A binder for this HicA family toxin, from a type II toxin-antitoxin system of Cyanophyceae, has to cover a chemically mixed surface. Strands present small and aliphatic side chains among polar ones, the adjoining loops carry positive charges, and a helix adds a tyrosine and a glutamine. The problem is to bury the nonpolar patches while finding partners for the polar groups between them. All structures and binding effects described here are predicted by computation, and none has been measured in a laboratory.

Target sequence: MAIELNSNQQKIYDAIWDEPITRKLKFSKVDGLLSSICENRISRKGSPNVAFAHHGESWGMHRPHPDKGLKTPYIQQIRLFLIDSGLKEEIEADD

Starting design, an 87-residue minibinder: GIDFDKAELRRILREHVRTGDPAELDRKFRAFAKKNGVPDGDIDFYAKNLLNYAEASLPEAGSEEQGVDMLVDFVPLLDDVAEAINQ

The predicted pose of the binder on its target:
Amino acid sequence: MAIELNSNQQKIYDAIWDEPITRKLKFSKVDGLLSSICENRISRKGSPNVAFAHHGESWGMHRPHPDKGLKTPYIQQIRLFLIDSGLKEEIEADD
Amino acid sequence: GIDFDKAELRRILREHVRTGDPAELDRKFRAFAKKNGVPDGDIDFYAKNLLNYAEASLPEAGSEEQGVDMLVDFVPLLDDVAEAINQ
Repeated sequence: MAIELNSNQQKIYDAIWDEPITRKLKFSKVDGLLSSICENRISRKGSPNVAFAHHGESWGMHRPHPDKGLKTPYIQQIRLFLIDSGLKEEIEADD
Repeated sequence: GIDFDKAELRRILREHVRTGDPAELDRKFRAFAKKNGVPDGDIDFYAKNLLNYAEASLPEAGSEEQGVDMLVDFVPLLDDVAEAINQ
């Protein structure tokens, strides 16, 4: 099943795959993208922790306060999540 | 949901925050999870996610206690994730 991203989502998605890995991509941007395309967004009231789940795969982190550029290990983990969940294939699917 | 012995979990996590030894965290957490009734098939899920979270988040901690709190607070979220996947 293909997923179509709007222009803003596409910019965020493309930034995840920048080489060298960007330090400018903020958590709030990734949160917005993943909230829109993942089956679940999971958080607990009063906790800064958030997780996303899709097709039996998950990824989570501690929400930064204030909103900050994601560290390289987070981006590497997000890339693996996108691959393992099938989201990368669904987003990049063509006719 | 799984009811973890929070005092023991906190001790295991504090040791990791102090030493930074991921192999020991993996070994101790798996034993802890089994002791606390986590089915063998689910232990990999909890351990993998906890180790990944620790690696990425602990550099953000401003103190040992903040690091311990971050890890302790993450474990119940994994229970919620498992429930969401099964819906």

The binder meets the toxin with its third and fourth helices. Helix 3 runs past target residues Glu57 to His62 and reaches Tyr74 and Gln77, while helix 4 lies across the stretches from Asn40 to Arg44 and from Asn49 to Ala53. Each round mutates the parent, meaning the best design so far, and is judged against it.

Round 1 makes N49Y in helix 3, where the binder's Asn49 hydrogen-bonds to the target's Ser58. The mutation is predicted to be damaging, and the starting design remains the parent. No reliable bound arrangement emerges, so the new contacts are unknown, but an aromatic ring may be too bulky here.

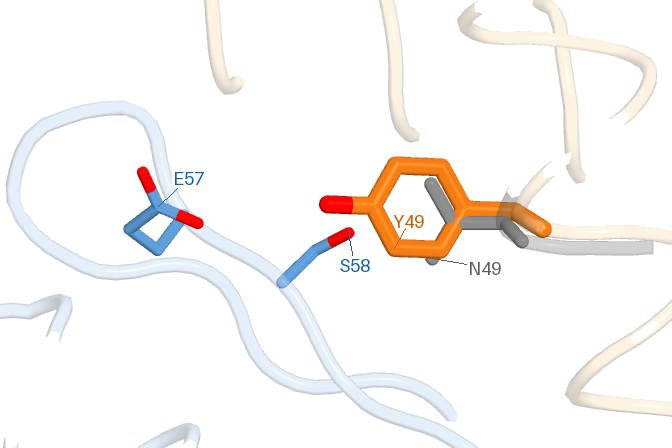
N49Y near target Glu57 and Ser58, with the old side chain in gray, the new one in orange and target residues in blue. Throughout, dashed lines are the polar contacts of just the one model drawn; the description keeps to bonds found in a majority of the models.

Round 2 replaces the same partner of target Ser58 with an acid, N49D. The variant is inferior by the score and is dropped. Its placement is again uncertain. Aspartate has nearly the shape of asparagine, so the added charge or the missing hydrogen-bond donor is a likelier cause than size.

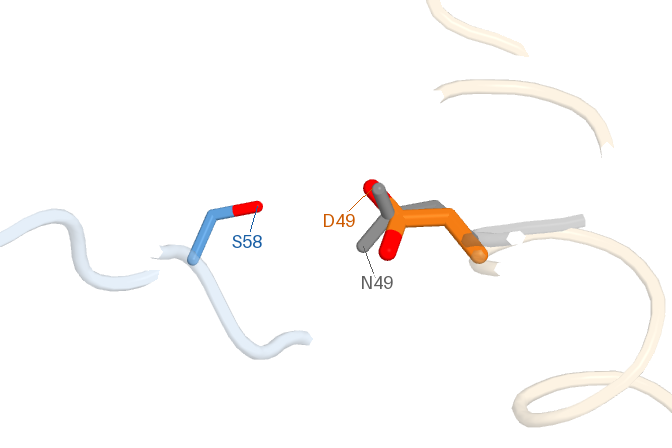
N49D near target Ser58, with the variant laid onto the earlier design's pose.

Round 3 turns to helix 4 with L77N. The binder's Leu77 nestles among target Ile42, Ser43, Asn49, Val50 and Ala51. Predicted affinity falls, and leucine stays. The model cannot dock this variant convincingly, plausibly because an amide gives up water without finding good partners in a largely nonpolar hollow.

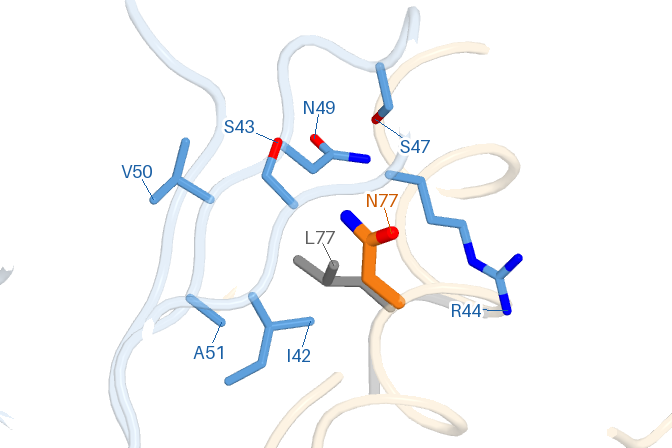
L77N among target Ile42, Ser43, Arg44, Ser47, Asn49, Val50 and Ala51.

In round 4, D80L replaces a binder aspartate that touches target Ile42 and forms a salt bridge with Arg44. The calculation disfavors it, leaving the parent unchanged. There is no dependable model of the complex, but leucine cannot pair with arginine, which suggests that the charge matters.

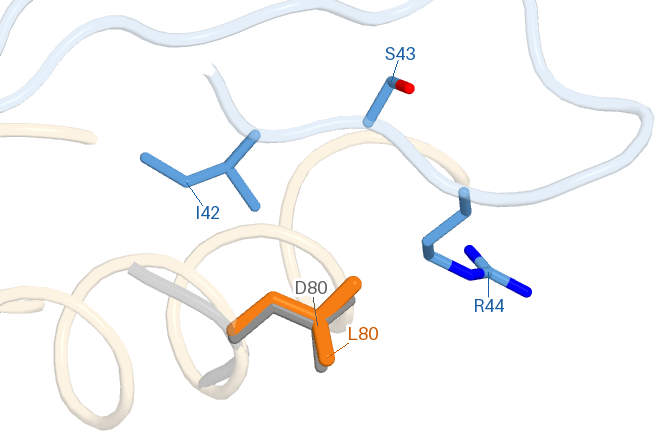
D80L beside target Ile42, Ser43 and Arg44.

Round 5 combines F74L and A84E in helix 4. The binder's Phe74 lies against target Asn49 and Gly60, and its Ala84 against Asn40 and Ile42. The pair brings a predicted loss and is discarded. The binding mode is unresolved, and either the missing ring or the new charge beside target Ile42 could be responsible.

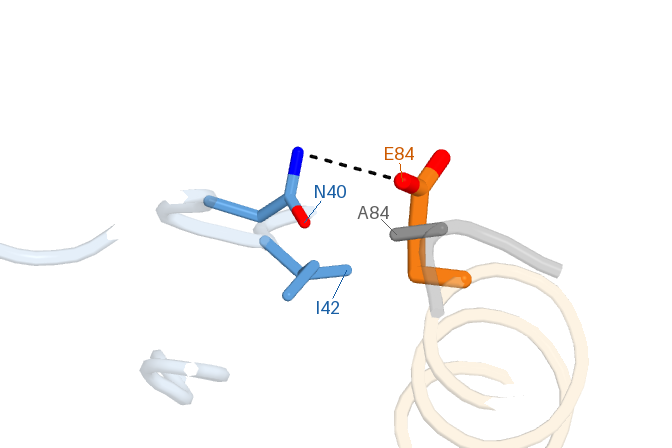
A84E beside target Asn40 and Ile42.

Round 6 makes L77P, removing the binder leucine that sits between target Ile42 and Ala51. This is predicted to be damaging and is not kept. No trustworthy complex results. Proline would fill less of the hollow and, lacking a backbone NH, could distort helix 4.

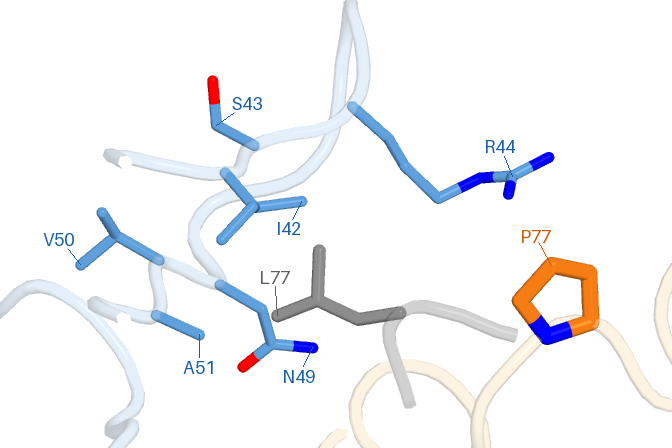
L77P near target Ile42 to Arg44 and Asn49 to Ala51, with the variant laid onto the earlier design's pose.

Round 7 uses D80E to lengthen the binder acid that contacts target Ile42 and Arg44. Predicted affinity rises sharply, and the variant becomes the parent. Glu80 leaves Ile42 and lies along Arg44, keeping the salt bridge. Farther away, the binder's Ser57 gains a hydrogen bond to the backbone of target His62, and its Glu60 gains a salt bridge with target Lys71. The extra methylene may let the charges pair while both helices settle into a better position.

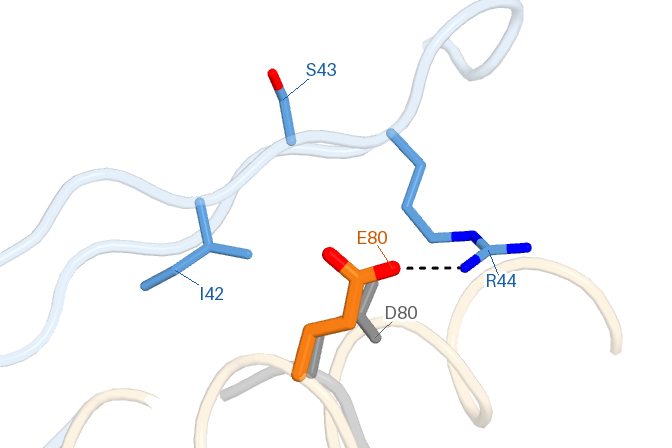
D80E beside target Ile42, Ser43 and Arg44.

Round 8 makes S57N in helix 3, where the serine hydrogen-bonds to target Tyr74 and to the backbone of His62. The variant is superior by the score and takes over as parent. Asn57 preserves those bonds and also rests against both residues. The larger polar side chain probably fills space that serine left open.

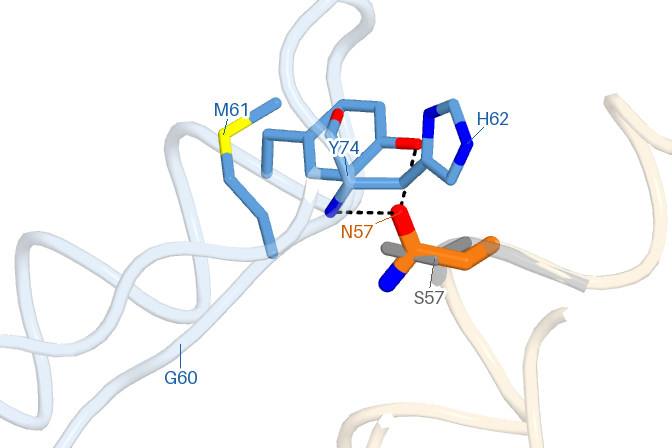
S57N near target Gly60, Met61, His62 and Tyr74.

Round 9 introduces L77F. In this parent the binder's Leu77 touches target Ile42 to Arg44 and Asn49 to Ala51. The predicted loss is large, so leucine is retained. The ring keeps most of those neighbors but not Arg44. The binder also loses the contact of Phe45 with target Ser58, the salt bridge of Glu60 with target Lys71, and the hydrogen bond of Asp73 to target Ser47. An oversized group may be wedging the surfaces apart. Together with the asparagine and proline variants, this points to a hollow that selects for both shape and nonpolar character.

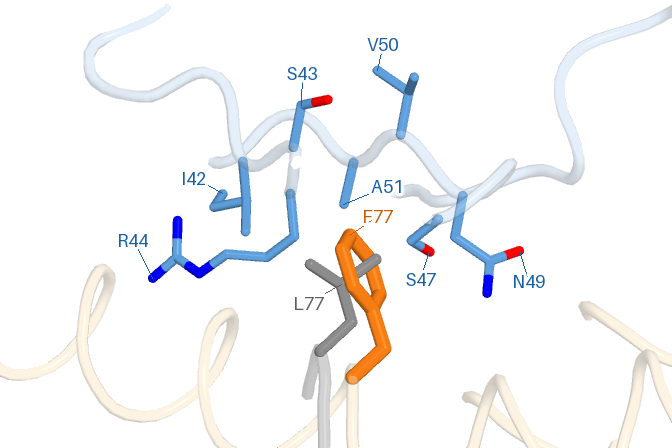
L77F among target Ile42, Ser43, Arg44, Ser47, Asn49, Val50 and Ala51.

Round 10 pairs A56Q with E60D in helix 3. The binder's Ala56 touches target Tyr74 and shares a backbone hydrogen bond with it, while Glu60 lies against target Lys71 in a salt bridge. The combination is strongly disfavored by the calculation and is set aside. Gln56 hydrogen-bonds to target Trp59 and the Gly60 backbone and touches Tyr74 and Gln77, while Asp60 keeps Lys71 and bonds to Tyr74. However, the backbone bonds from binder position 56 to Tyr74 and from binder Asn52 to Gln77 disappear. The new bonds may not repay those losses, though neither mutation can be blamed individually.

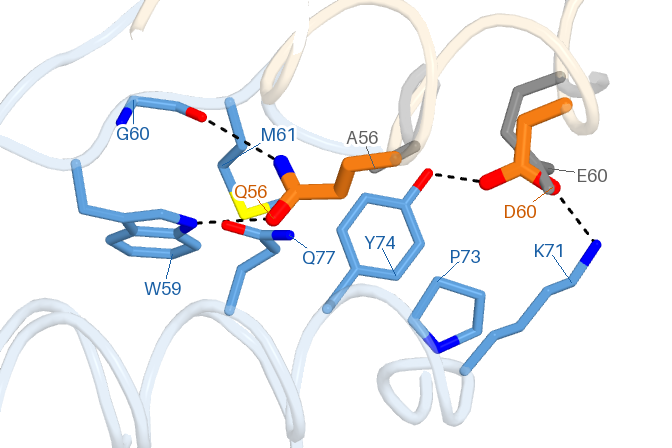
A56Q and E60D near target Trp59, Gly60, Met61, Lys71, Pro73, Tyr74 and Gln77.

In round 11, M70Q replaces a helix 4 methionine that leans on target His62. Predicted affinity falls steeply, and the parent stands. Gln70 still touches His62 and adds a hydrogen bond to it, along with a backbone bond to target Asn49. The cost of stripping water from an amide may outweigh these additions.

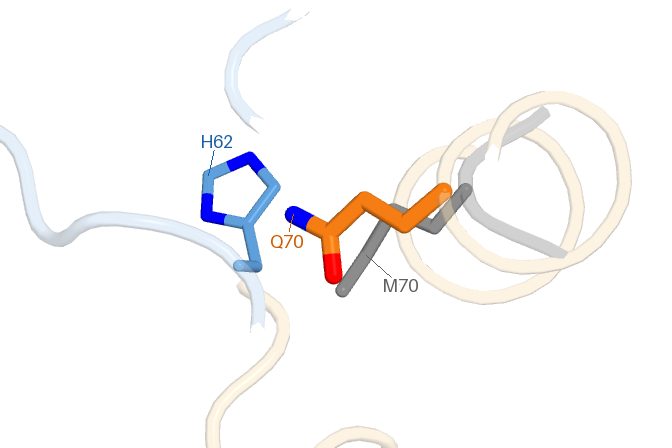
M70Q beside target His62.

Round 12 trims a helix 4 contact with target Ile42 through V81A. The mutation is predicted to be tolerated, scoring about the same, and the parent keeps valine. Ala81 only grazes target Ile42 and Ser58. The binder's Leu77 loses touch with target Ser43 and Ala51, but its Glu80 now reaches Ile42, which may compensate.

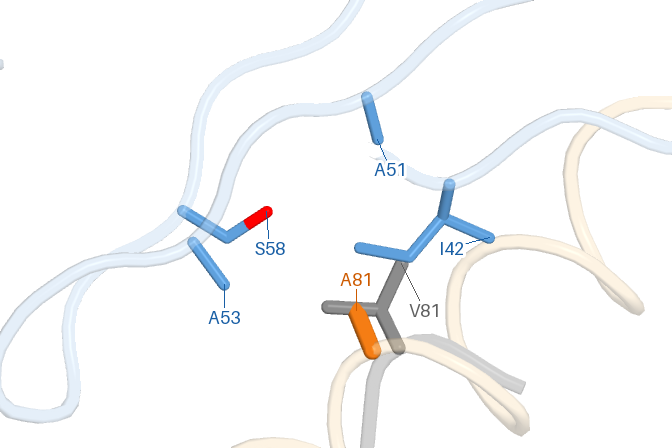
V81A near target Ile42, Ala51, Ala53 and Ser58.

Round 13 shortens the binder methionine beside target His62 with M70A. The result is inferior by the score, and methionine stays. Ala70 makes a backbone hydrogen bond to target Asn49, and binder Glu60 picks up target Tyr74, but position 70 no longer covers His62. Since glutamine reaches the histidine and also fares poorly, the position seems to need both length and a nonpolar surface.

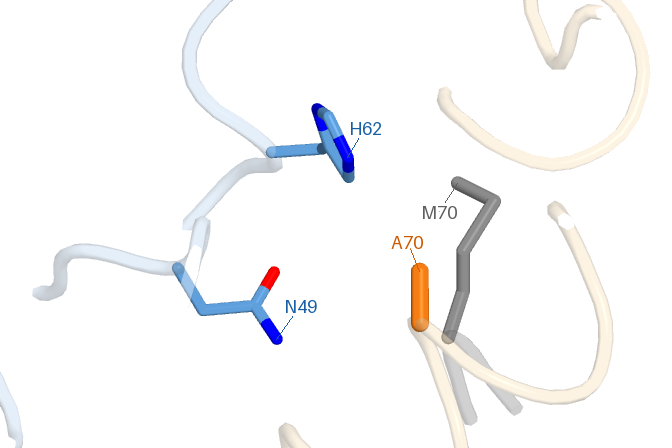
M70A near target Asn49 and His62.

Round 14 makes A84V near the end of helix 4, where alanine touches target Asn40 and Ile42. This is predicted to be advantageous, and it is carried forward. Val84 contacts Asn40 alone, while the distant binder Glu60 comes to rest on target Tyr74. A small shift in the binder's seating is possible, but the local contacts do not explain the result.

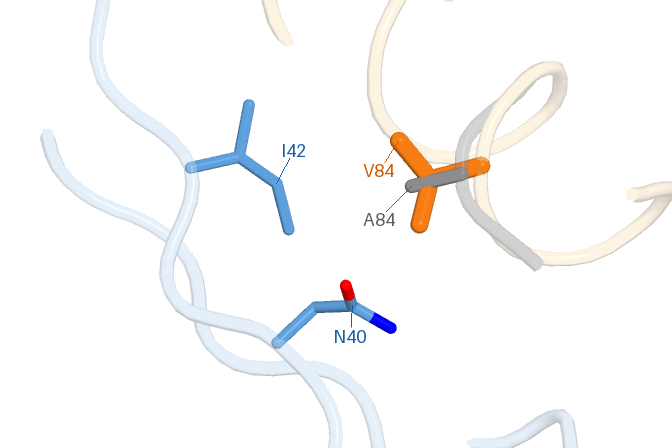
A84V beside target Asn40 and Ile42.

Round 15 places a long cation in helix 3 with N52R, where the binder's Asn52 has a backbone hydrogen bond with target Gln77. The calculation disfavors it heavily, and it is dropped. Arg52 lies along Gln77 and forms a salt bridge with target Asp84. Binder residues Asn49, Tyr53 and Glu55 gain contacts with target Ser58, Gly60 and Gln77, respectively. Yet the backbone bonds at binder positions 52 and 56 are lost, as is the hold of Glu60 on target Lys71 and Tyr74. Accommodating the arginine seems to pull helix 3 away from better interactions.

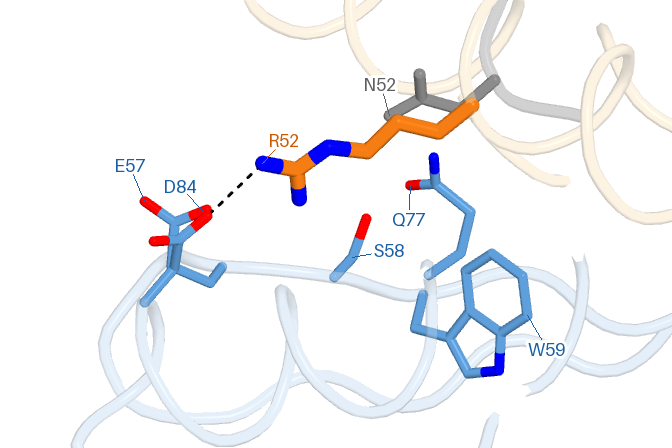
N52R near target Glu57, Ser58, Trp59, Gln77 and Asp84.

Round 16 makes N49Q. In the current parent, the binder's Asn49 merely brushes target Ser58 and Trp59. A large predicted loss follows, so asparagine remains. Gln49 sits more fully against Ser58, which does not account for the decline. Given the tyrosine and aspartate variants, the position may suit only a short, neutral side chain.

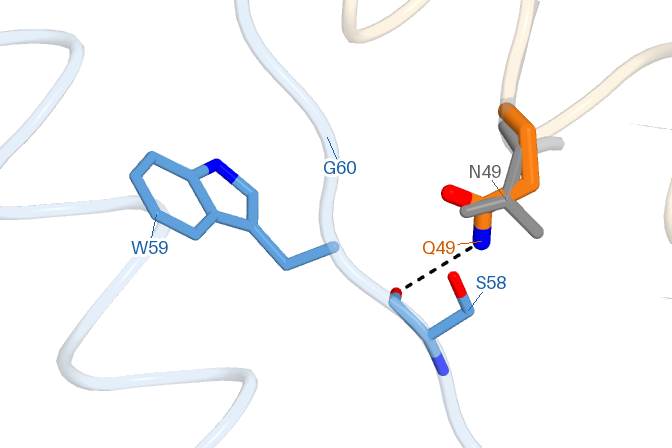
N49Q near target Ser58, Trp59 and Gly60.

Round 17 combines D21N and P76L. The binder's Asp21 is in a loop with no persistent target contact, and its Pro76, in helix 4, touches target Arg44. Predicted affinity rises, and both mutations are kept. Asn21 remains clear of the target, and Leu76 maintains the contact with Arg44. Binder Asp73 gains a salt bridge to that arginine, while Glu60 slips off target Tyr74. Removing a proline could make helix 4 more regular, but the contributions of the two mutations cannot be separated.

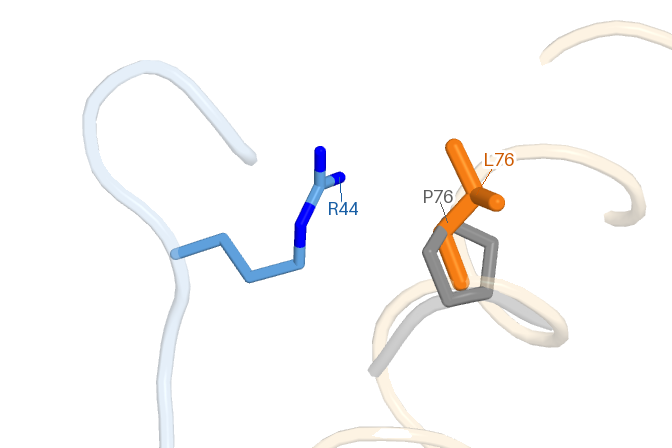
P76L beside target Arg44.

The best design overall carries D21N, S57N, P76L, D80E and A84V. It is far superior to the start by the score, and its interface is modelled with confidence.

Final design: GIDFDKAELRRILREHVRTGNPAELDRKFRAFAKKNGVPDGDIDFYAKNLLNYAEANLPEAGSEEQGVDMLVDFVLLLDEVAEVINQ

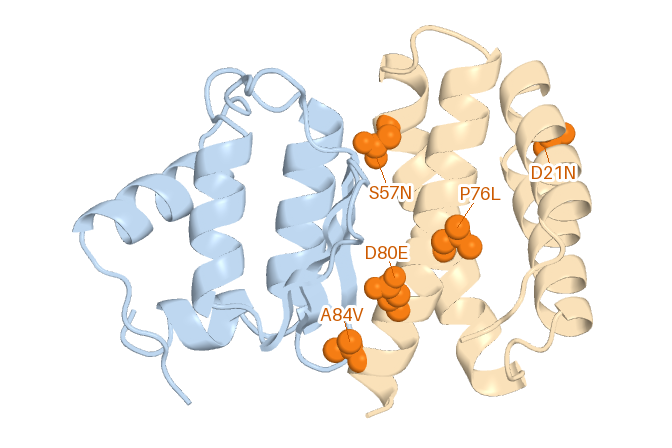
The whole final complex, with the target in pale blue, the binder in pale orange and the side chains that differ from the start as orange spheres.

On helix 4, the predictions favor a well-fitted nonpolar core bordered by acids. Binder position 77 suits leucine in the hollow lined by target Ile42, Val50 and Ala51, and position 70 suits methionine against target His62. Target Arg44 is best served by glutamate at binder position 80, joined in the final model by Asp73 and Leu76. Valine is preferred to alanine at binder position 84, whereas position 81 accepts either.

On helix 3, they favor compact side chains at binder positions 49, 52 and 57, each an asparagine, with the last bonding to target Tyr74 and the His62 backbone. The best design also keeps Ala56 close to target Tyr74 and pairs Glu60 with target Lys68 and Lys71. Binder Tyr53, against target Asn49, Met61 and His62, and Lys48, paired with target Glu57, persist throughout the comparison of start and finish, though neither is mutated. The calculations argue against an amide, proline or aromatic ring at binder position 77, a polar or very short residue at 70, loss of the acid at 80, and added bulk or charge at 49. Above all, they disfavor new hydrogen bonds or salt bridges that come at the expense of the backbone bonds holding helix 3 to target Tyr74 and Gln77.